Biochemist: The target is an ASCH domain-containing protein from Bacillota: MIIIKVNEVPNSKESLKARVRRAWRMNVDRLYNQEELAAVYRGEILEVYKIISYKKDEQRPDRVAFELEEISSQLKGKKIIYKTANPATILDVTDLVFV

The starting design is an antibody Fv: VH: EVQLVQSGAEVKKPGESLKISCKGSGYPFAYHYVGWVRQMPGKGLEWMGMIKPEFSLIRYSPSFQGQVTISADKSITTAYLQWSSLKASDTAMYYCARPPTGLRKGDVVPWGQGTLVTVSS VL: DIVMTQTPLSSPVTLGQPASISCRSSQSIVDTDGNNYLSWLQQRPGQPPRLLIYKASNRASGVPDRFSGSGAGTDFTLKISRVEAEDVGVYYCMQDLNGTITFGGGTKVEIK

Predicted structure:
């Protein structure tokens, strides 16, 4: 699962998706089976998306952009702990630590 | 409609080079992996490798690493499989296909119609 | 490489009767999202393969309800509830963990 940290909660689901979908520094070799992305604010999972595809970012071609679709997930609303400073990371869902 | 259309059958001699093609249409070709599959006469399927054209990211199966070259041209939405020197053991049907990763309900995951390659003296 | 073992090699079946095909992987094919990256393909005589099932149990678009997939971890099953004449062909399991794709040896389904 890809985890994207946001510094603030956007006003709408559309603004949240627009915030998290693009311009991430990630190793594309690690993205093959990554099919879900969670947007997180201060440890709270705000939304979970299905990753439909990924491409080079249009404005920053050294970065990754995602095509995302909102999905139902039992993770939505749960709070997690992780210690990386990286705003975009890959975590095993079995390694998520809930509070 | 989502399609993969392959180049026509080939009859070759050992030691000759060959490049076969797989043209994708009806979807964002560069953003999805295209793979190659060998089926020797009367045998099962073997995954050869794949390419994600947007990143020029190529992954070979270990059995095919160094044996073939996989490439793509995004501008004409075409993937390629290439031999520098054919062997009689390269006689097979070759398919291109998209792996089903990232598939959502209702998506089509196409296979090409196949390219028969015959290598004989 | 992850070795995929299919049984049986051949499954002669009477029209309208069920068929069951087993696939075992040499190691778990569950990834970091908890999904089983196991697909089932059908190859009818003289045709390219087509996708039937993905992620162990999801039917691909246009696949009839008589096809169902089940299993997890290392053991997977494809079932055809009522075999029809158009179901004749060879069936392959395929694992796709981290893009290191391998196939099972195939199971021929035929009408007896």
């Amino acid at each position: 699962m890809i985890i994207i940290k946001v510094n603030e909660v956007p006003n709408s689901k559309e603004s949240l998706k627009a915030r998290v979908r693009r311009a991430w520094r990630m190793n594309v070799d690690r993205l093959y089976n990554q099919e879900e992305l969670a947007a997180v604010y201060r440890g709270e999972i705000l939304e979970v998306y299905k990753i439909i595809s990924y491409k080079k970012d249009e404005q920053r071609p050294d970065r990754v952009a995602f095509e995302l679709e909102e999905i139902s997930s039992q993770l939505k609303g749960k709070k997690i702990i992780y210690k990386t400073a990286n705003p975009a990371t890959i975590l095993d869902v079995t390694d998520l630590v809930f509070v | 409609e989502v399609q993969l259309v392959q180049s026509g059958a080939e009859v070759k001699k050992p030691g000759e080079s060959l490049k076969i093609s797989c043209k994708g249409s009806g979807y964002p070709f560069a953003y999805h992996y295209v793979g190659w599959v060998r089926q020797m006469p009367g045998k099962g399927l073997e995954w050869m490798g794949m390419i994600k054209p947007e990143f020029s990211l190529i992954r070979y199966s270990p059995s095919f690493q160094g044996q073939v070259t996989i490439s793509a041209d995004k501008s004409i939405t075409t993937a390629y499989l290439q031999w520098s020197s054919l062997k009689a053991s390269d006689t097979a049907m070759y398919y291109c296909a998209r792996p089903p990763t990232g598939l959502r309900k209702g998506d089509v995951v196409p296979w090409g119609q196949g390219t028969l390659v015959t290598v004989s003296s | 490489d992850i070795v995929m073992t299919q049984t049986p090699l051949s499954s002669p079946v009477t029209l309208g009767q069920p068929a069951s095909i087993s696939c075992r992987s040499s190691q778990s094919i569950v990834d970091t999202d908890g999904n089983n990256y196991l697909s089932w393909l059908q190859q009818r005589p003289g045709q390219p393969p087509r996708l039937l099932i993905y992620k162990a149990s999801n039917r691909a678009s246009g696949v009839p309800d008589r096809f169902s997939g089940s299993g997890a971890g290392t053991d997977f099953t494809l079932k055809i509830s009522r075999v029809e004449a158009e179901d004749v062909g060879v069936y392959y399991c395929m694992q796709d963990l981290n893009g290191t794709i391998t196939f099972g040896g195939g199971t021929k389904v035929e009408i007896k």

How does it sit?

Structural biologist: The structures and binding outcomes here are all predicted, not measured. Binder residues carry HC or LC for heavy or light chain, numbered sequentially along each; unprefixed residues are the target's.

HC Tyr33, HC Met50, HC Thr101 and LC Asp96 gather around the target's loop residue Tyr32. HC Phe55 lies against Val28 and the strand from Tyr54 to Lys56. LC Lys55 forms a salt bridge with Glu35, and LC Thr32 pairs backbones with Val93.

Biochemist: What happens with HC K52D and HC L57H?

Structural biologist: That design is far inferior by the score. HC Lys52 normally hydrogen-bonds to the Tyr54 backbone, and HC Leu57 rests on Val28 and Asp29. The variant cannot be placed reliably, so neither mutation can be singled out.

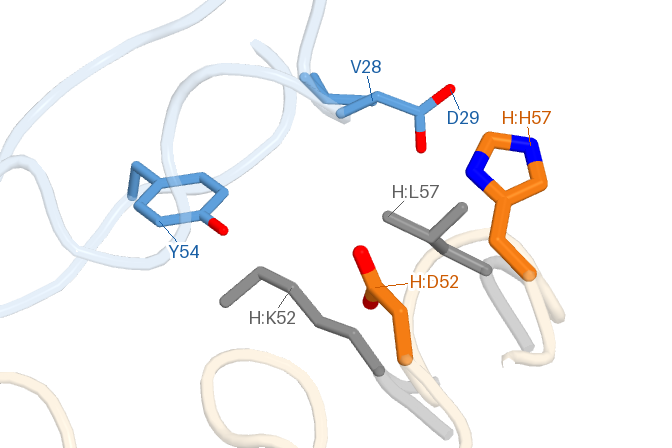
HC K52D and HC L57H laid onto the earlier pose near Val28, Asp29 and Tyr54, with old side chains gray, new ones orange and target residues blue. Here and below, any dashes link polar atoms that lie close in one sampled model; the text goes by what most predictions agree on, which may be fewer bonds.

Biochemist: And HC E54D with HC T101Q?

Structural biologist: They are expected to help, and this becomes the running best. The shorter HC Asp54 only grazes Lys55 and Lys56, while HC Gln101 keeps the Tyr32 contact and adds a hydrogen bond to Asn33. Glutamine's longer reach may contribute, though the mutations come together.

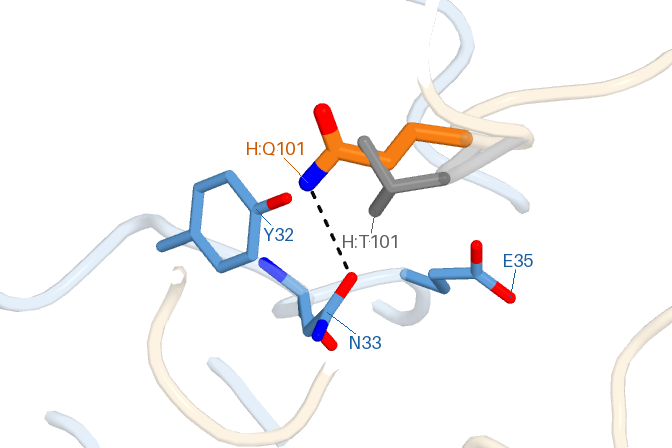
HC T101Q beside Tyr32, Asn33 and Glu35.

Biochemist: What about HC F55L with HC R59W?

Structural biologist: We expect a far weaker binder. The pair replaces the ring spanning Val28 and the strand, plus the arginine bonding to the Asp29 backbone. No dependable pose shows what the replacements do.

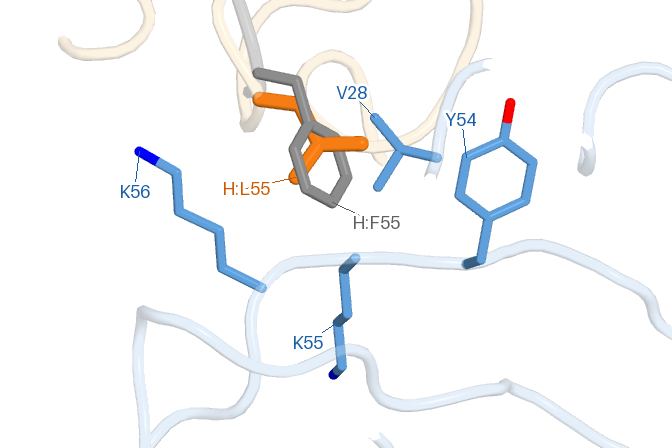
HC F55L among Val28, Tyr54, Lys55 and Lys56.

Biochemist: HC D54E with LC G99Q?

Structural biologist: That is expected to hurt badly, and the pose is uncertain. LC Gly99 just brushes Tyr32, where a side chain may not fit. Since the starting design accommodates HC Glu54, I suspect the glutamine, but that is an inference.

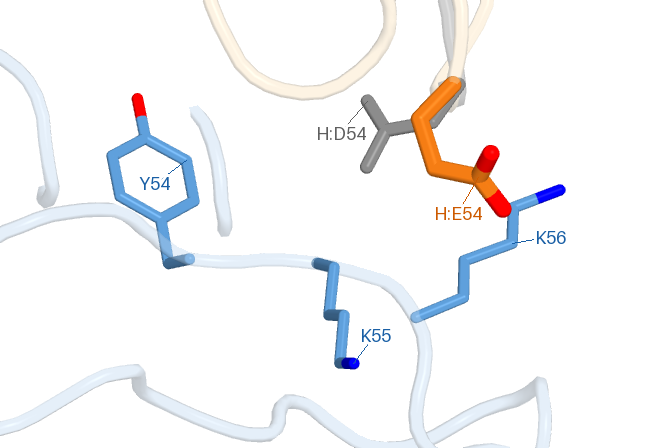
HC D54E laid onto the earlier pose near Tyr54, Lys55 and Lys56.

Biochemist: How do HC Y31F and LC T32S fare?

Structural biologist: About level by the score, so neither is kept. HC Phe31 leans on Lys55 without needing tyrosine's hydroxyl. LC Ser32 trades hydrogen bonds with Gln34 and Val93 for one with Asp92.

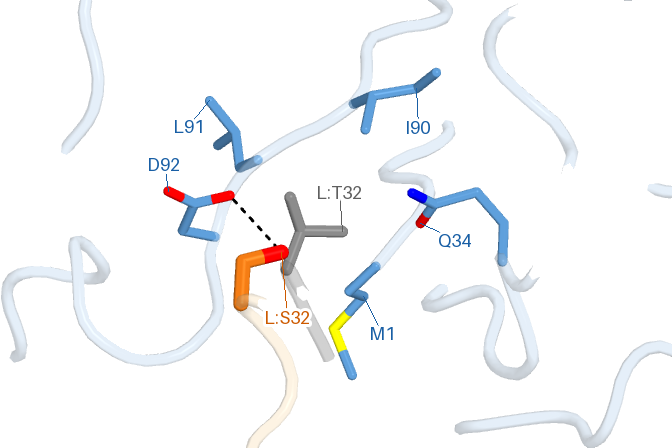
LC T32S near Met1, Gln34 and Asp92.

Biochemist: And HC L103Y with LC D96P?

Structural biologist: The design is inferior by the score. HC Tyr103 preserves the backbone bond to Lys50. LC Pro96 offers Tyr32 a backbone bond in place of aspartate's side-chain bond and packing, and HC Arg104 loses its Glu69 salt bridge. A looser hold on Tyr32 may be part of the cost.

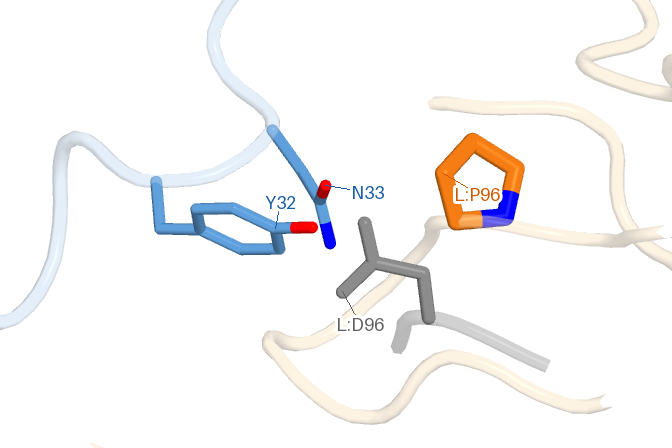
LC D96P beside Tyr32 and Asn33.

Biochemist: What of HC F55M with LC D33I?

Structural biologist: They are expected to hurt. LC Ile33 removes a negative charge near Glu35 and touches Val93, which looks favorable. But HC Met55 reaches only Val28 and Tyr54, losing Lys55 and Lys56, so a broad ring may cover this patch better.

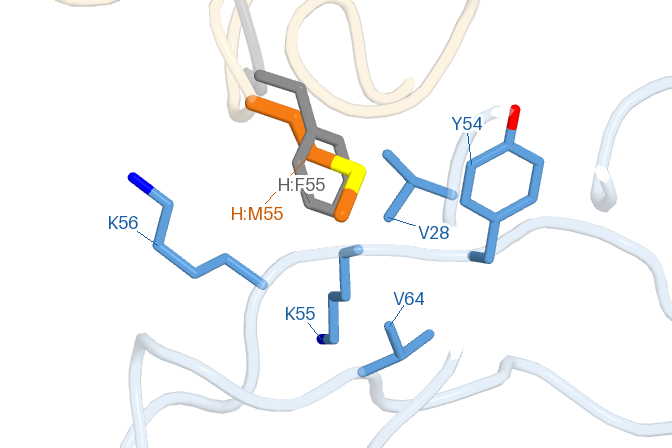
HC F55M with Val28, Tyr54, Lys55 and Lys56.

Biochemist: LC D33N with LC Y37R?

Structural biologist: This is expected to be a stronger binder, and both mutations carry forward. LC Asn33 removes the like charge near Glu35 and bonds to the Met1 backbone. LC Arg37 gives up tyrosine's bond to the Asn33 backbone but forms a salt bridge with Glu35. Both plausibly suit that acidic residue.

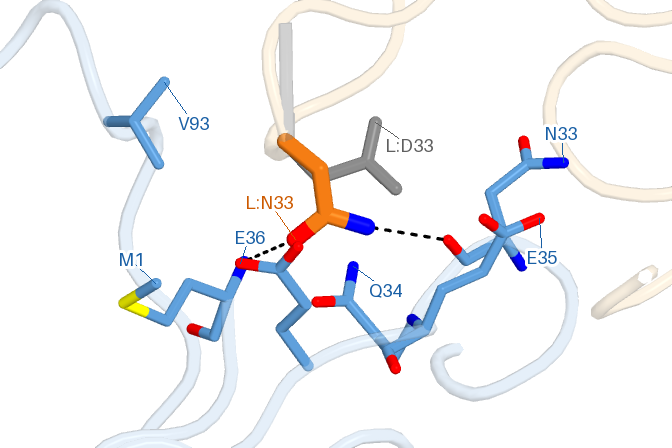
LC D33N near Met1, Glu35 and Val93.

Biochemist: What do HC Q101T and LC T32S do?

Structural biologist: They leave the score about unchanged, and the running best stands. HC Thr101 still touches Tyr32 but lacks the bonds glutamine now makes to Tyr54 and the Tyr32 backbone. LC Ser32 retains threonine's hydrogen bonds while losing contact with Asp92.

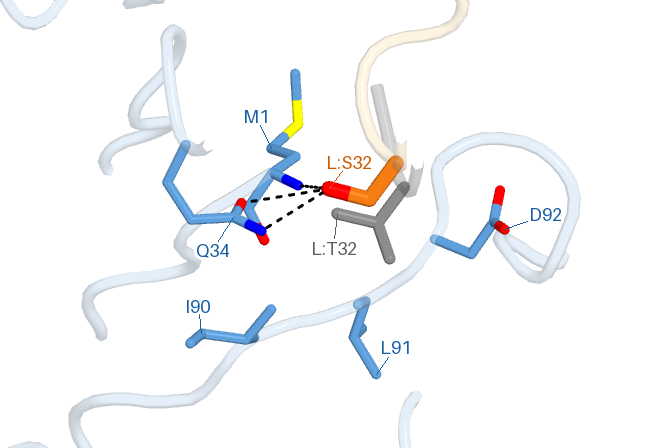
LC T32S with Met1, Gln34 and Asp92.

Biochemist: And HC Y33W with HC L103E?

Structural biologist: No real change is expected, so they are left behind. HC Trp33 still rests on Tyr32 and gains a bond to Tyr54 as HC Gln101 loses its own. HC Glu103 holds Lys50 through its backbone, just as leucine does.

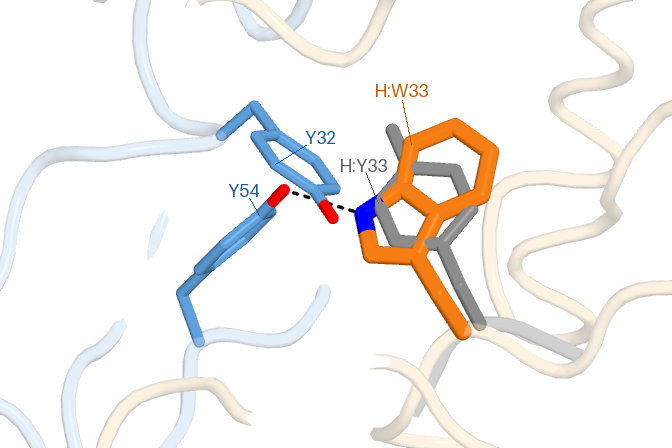
HC Y33W beside Tyr32 and Tyr54.

Biochemist: How about HC K52W with LC T32K?

Structural biologist: A weaker binder is expected. HC Trp52 lies against Leu31 and Tyr54 but loses the Tyr54 backbone bond. LC Lys32 keeps the Val93 pairing but drops the bonds to Met1 and Gln34. Added bulk apparently does not repay the lost polar contacts.

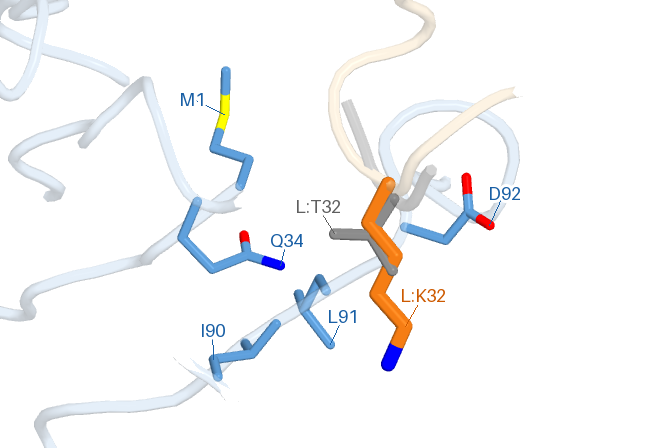
LC T32K near Met1, Gln34 and Asp92.

Biochemist: What about HC Q101T alone?

Structural biologist: It roughly ties by the score, and glutamine stays. Threonine keeps the Tyr32 packing without glutamine's hydrogen bonds, while HC Arg104 gains a salt bridge to Glu67. Those bonds seem dispensable, or compensated, in this background.

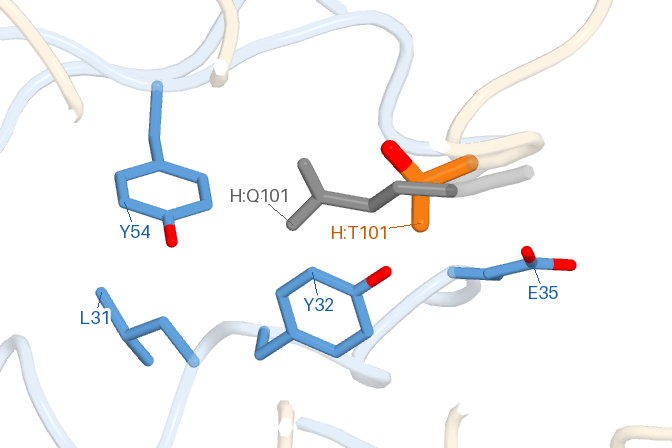
HC Q101T among Leu31, Tyr32, Glu35 and Tyr54.

Biochemist: And HC K52H alone?

Structural biologist: It is superior by the score and becomes the running best. Like lysine, histidine contacts Tyr54 and bonds to its backbone, so the local contacts do not explain the gain. A compact ring might hold that bond with less flexibility. Elsewhere, HC Arg59 regains its Asp29 bond and contacts around Asn33 shift.

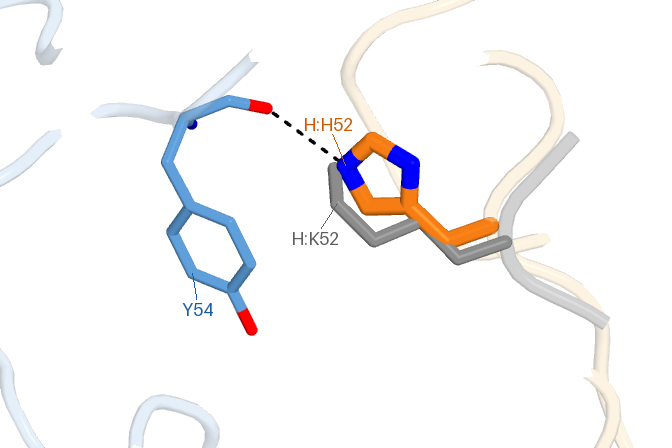
HC K52H beside Tyr54.

Biochemist: HC R104K with LC N98R?

Structural biologist: Binding is expected to be similar, so neither is adopted. HC Lys104 keeps Ile52 but leaves Glu69. LC Arg98 loses a side-chain bond to Asn33 while preserving the backbone one.

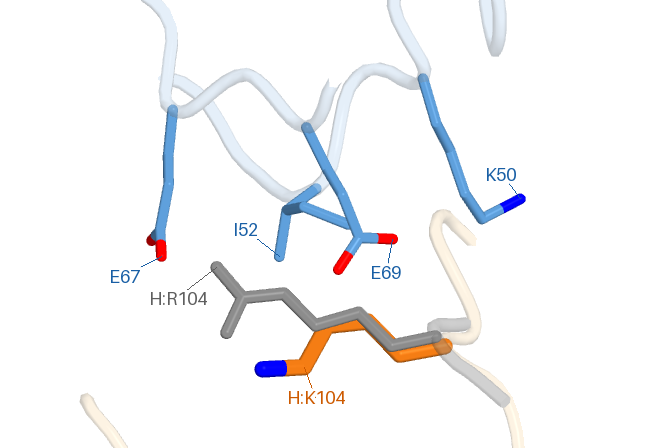
HC R104K near Lys50, Ile52, Glu67 and Glu69.

Biochemist: What happens with HC L103W and LC R37W?

Structural biologist: The pair is expected to hurt. HC Trp103 maintains the backbone bond to Lys50, whereas LC Trp37 swaps the Glu35 salt bridge for packing against Asn33 and Glu35. The lost charge pairing is the likelier cause, though it is not isolated.

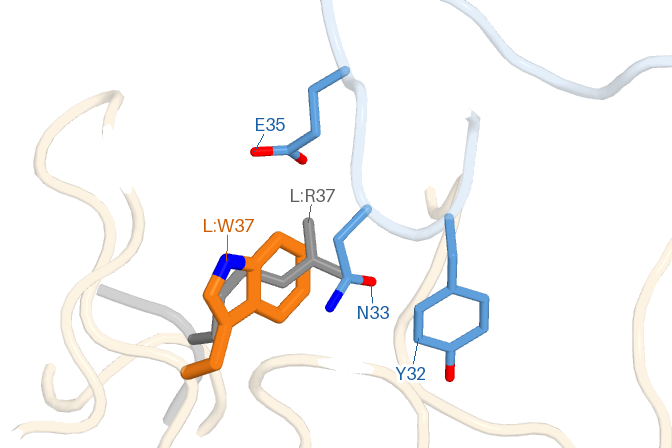
LC R37W with Tyr32, Asn33 and Glu35.

Biochemist: LC T32S by itself?

Structural biologist: It is about even by the score, and threonine remains. Serine keeps the Gln34 and Val93 bonds and exchanges Asp92 packing for a Met1 backbone bond, suggesting that threonine's methyl matters little.

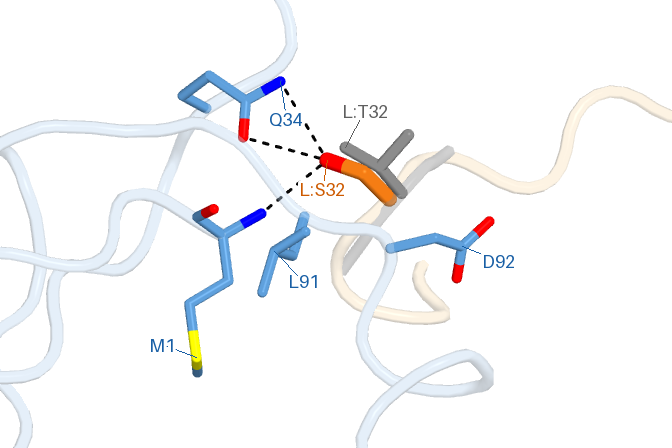
LC T32S beside Met1, Gln34, Leu91 and Asp92.

Biochemist: And HC G102M with HC R104H?

Structural biologist: They are expected to make little difference and are not kept. HC Met102 retains the backbone bond to Glu35 and adds packing against Ile51 and Tyr54. HC His104 touches Lys50 instead of Ile52 and Glu69, and HC Leu103 loses its Lys50 bond. Gains and losses may cancel.

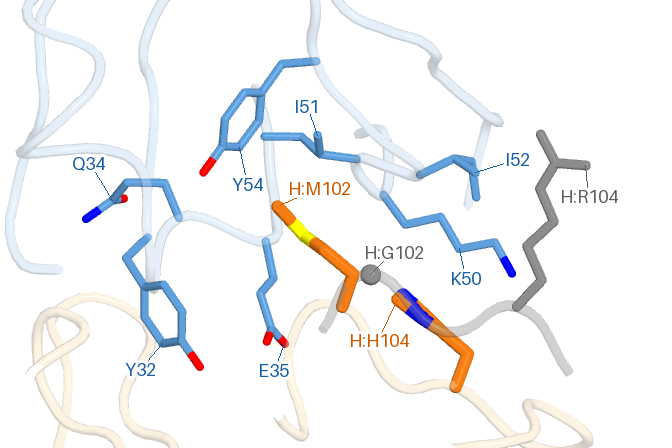
HC G102M and HC R104H near Glu35, Lys50, Ile51, Ile52 and Tyr54.

Biochemist: Which design is best overall?

Structural biologist: The one carrying HC K52H, HC E54D, HC T101Q, LC D33N and LC Y37R. It is far superior to the start by the score, with a confidently predicted interface.

Its sequence is: VH: EVQLVQSGAEVKKPGESLKISCKGSGYPFAYHYVGWVRQMPGKGLEWMGMIHPDFSLIRYSPSFQGQVTISADKSITTAYLQWSSLKASDTAMYYCARPPQGLRKGDVVPWGQGTLVTVSS VL: DIVMTQTPLSSPVTLGQPASISCRSSQSIVDTNGNNRLSWLQQRPGQPPRLLIYKASNRASGVPDRFSGSGAGTDFTLKISRVEAEDVGVYYCMQDLNGTITFGGGTKVEIK

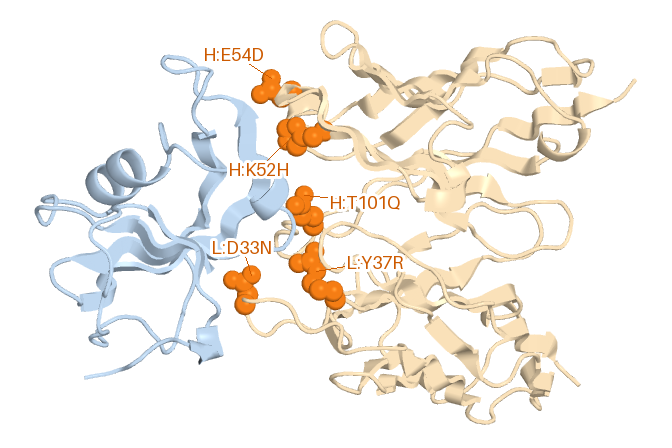
The whole final complex, with the target pale blue, the binder pale orange and side chains that differ from the start as orange spheres.

Biochemist: So what does this target want from a binder?

Structural biologist: Along the Tyr54 strand, the predictions favor a broad aromatic ring at HC 55 and a hydrogen-bonding side chain at HC 52, where histidine gives the only gain traced to a single mutation. Around Tyr32, they favor an aromatic at HC 33 and hydrogen bonding from LC Asp96. Near Glu35, they favor a positive charge at LC 37 together with a neutral polar residue at LC 33, and a small hydroxyl side chain at LC 32 suits the Gln34 edge.

HC 101 accepts glutamine or threonine, and HC 102 to 104 appear fairly tolerant, perhaps because much of their contact uses backbone. The predictions disfavor designs with aliphatic residues at HC 55, aspartate or tryptophan at HC 52, tryptophan at LC 37, proline at LC 96 or glutamine at LC 99, though each of those warnings rests on paired mutations.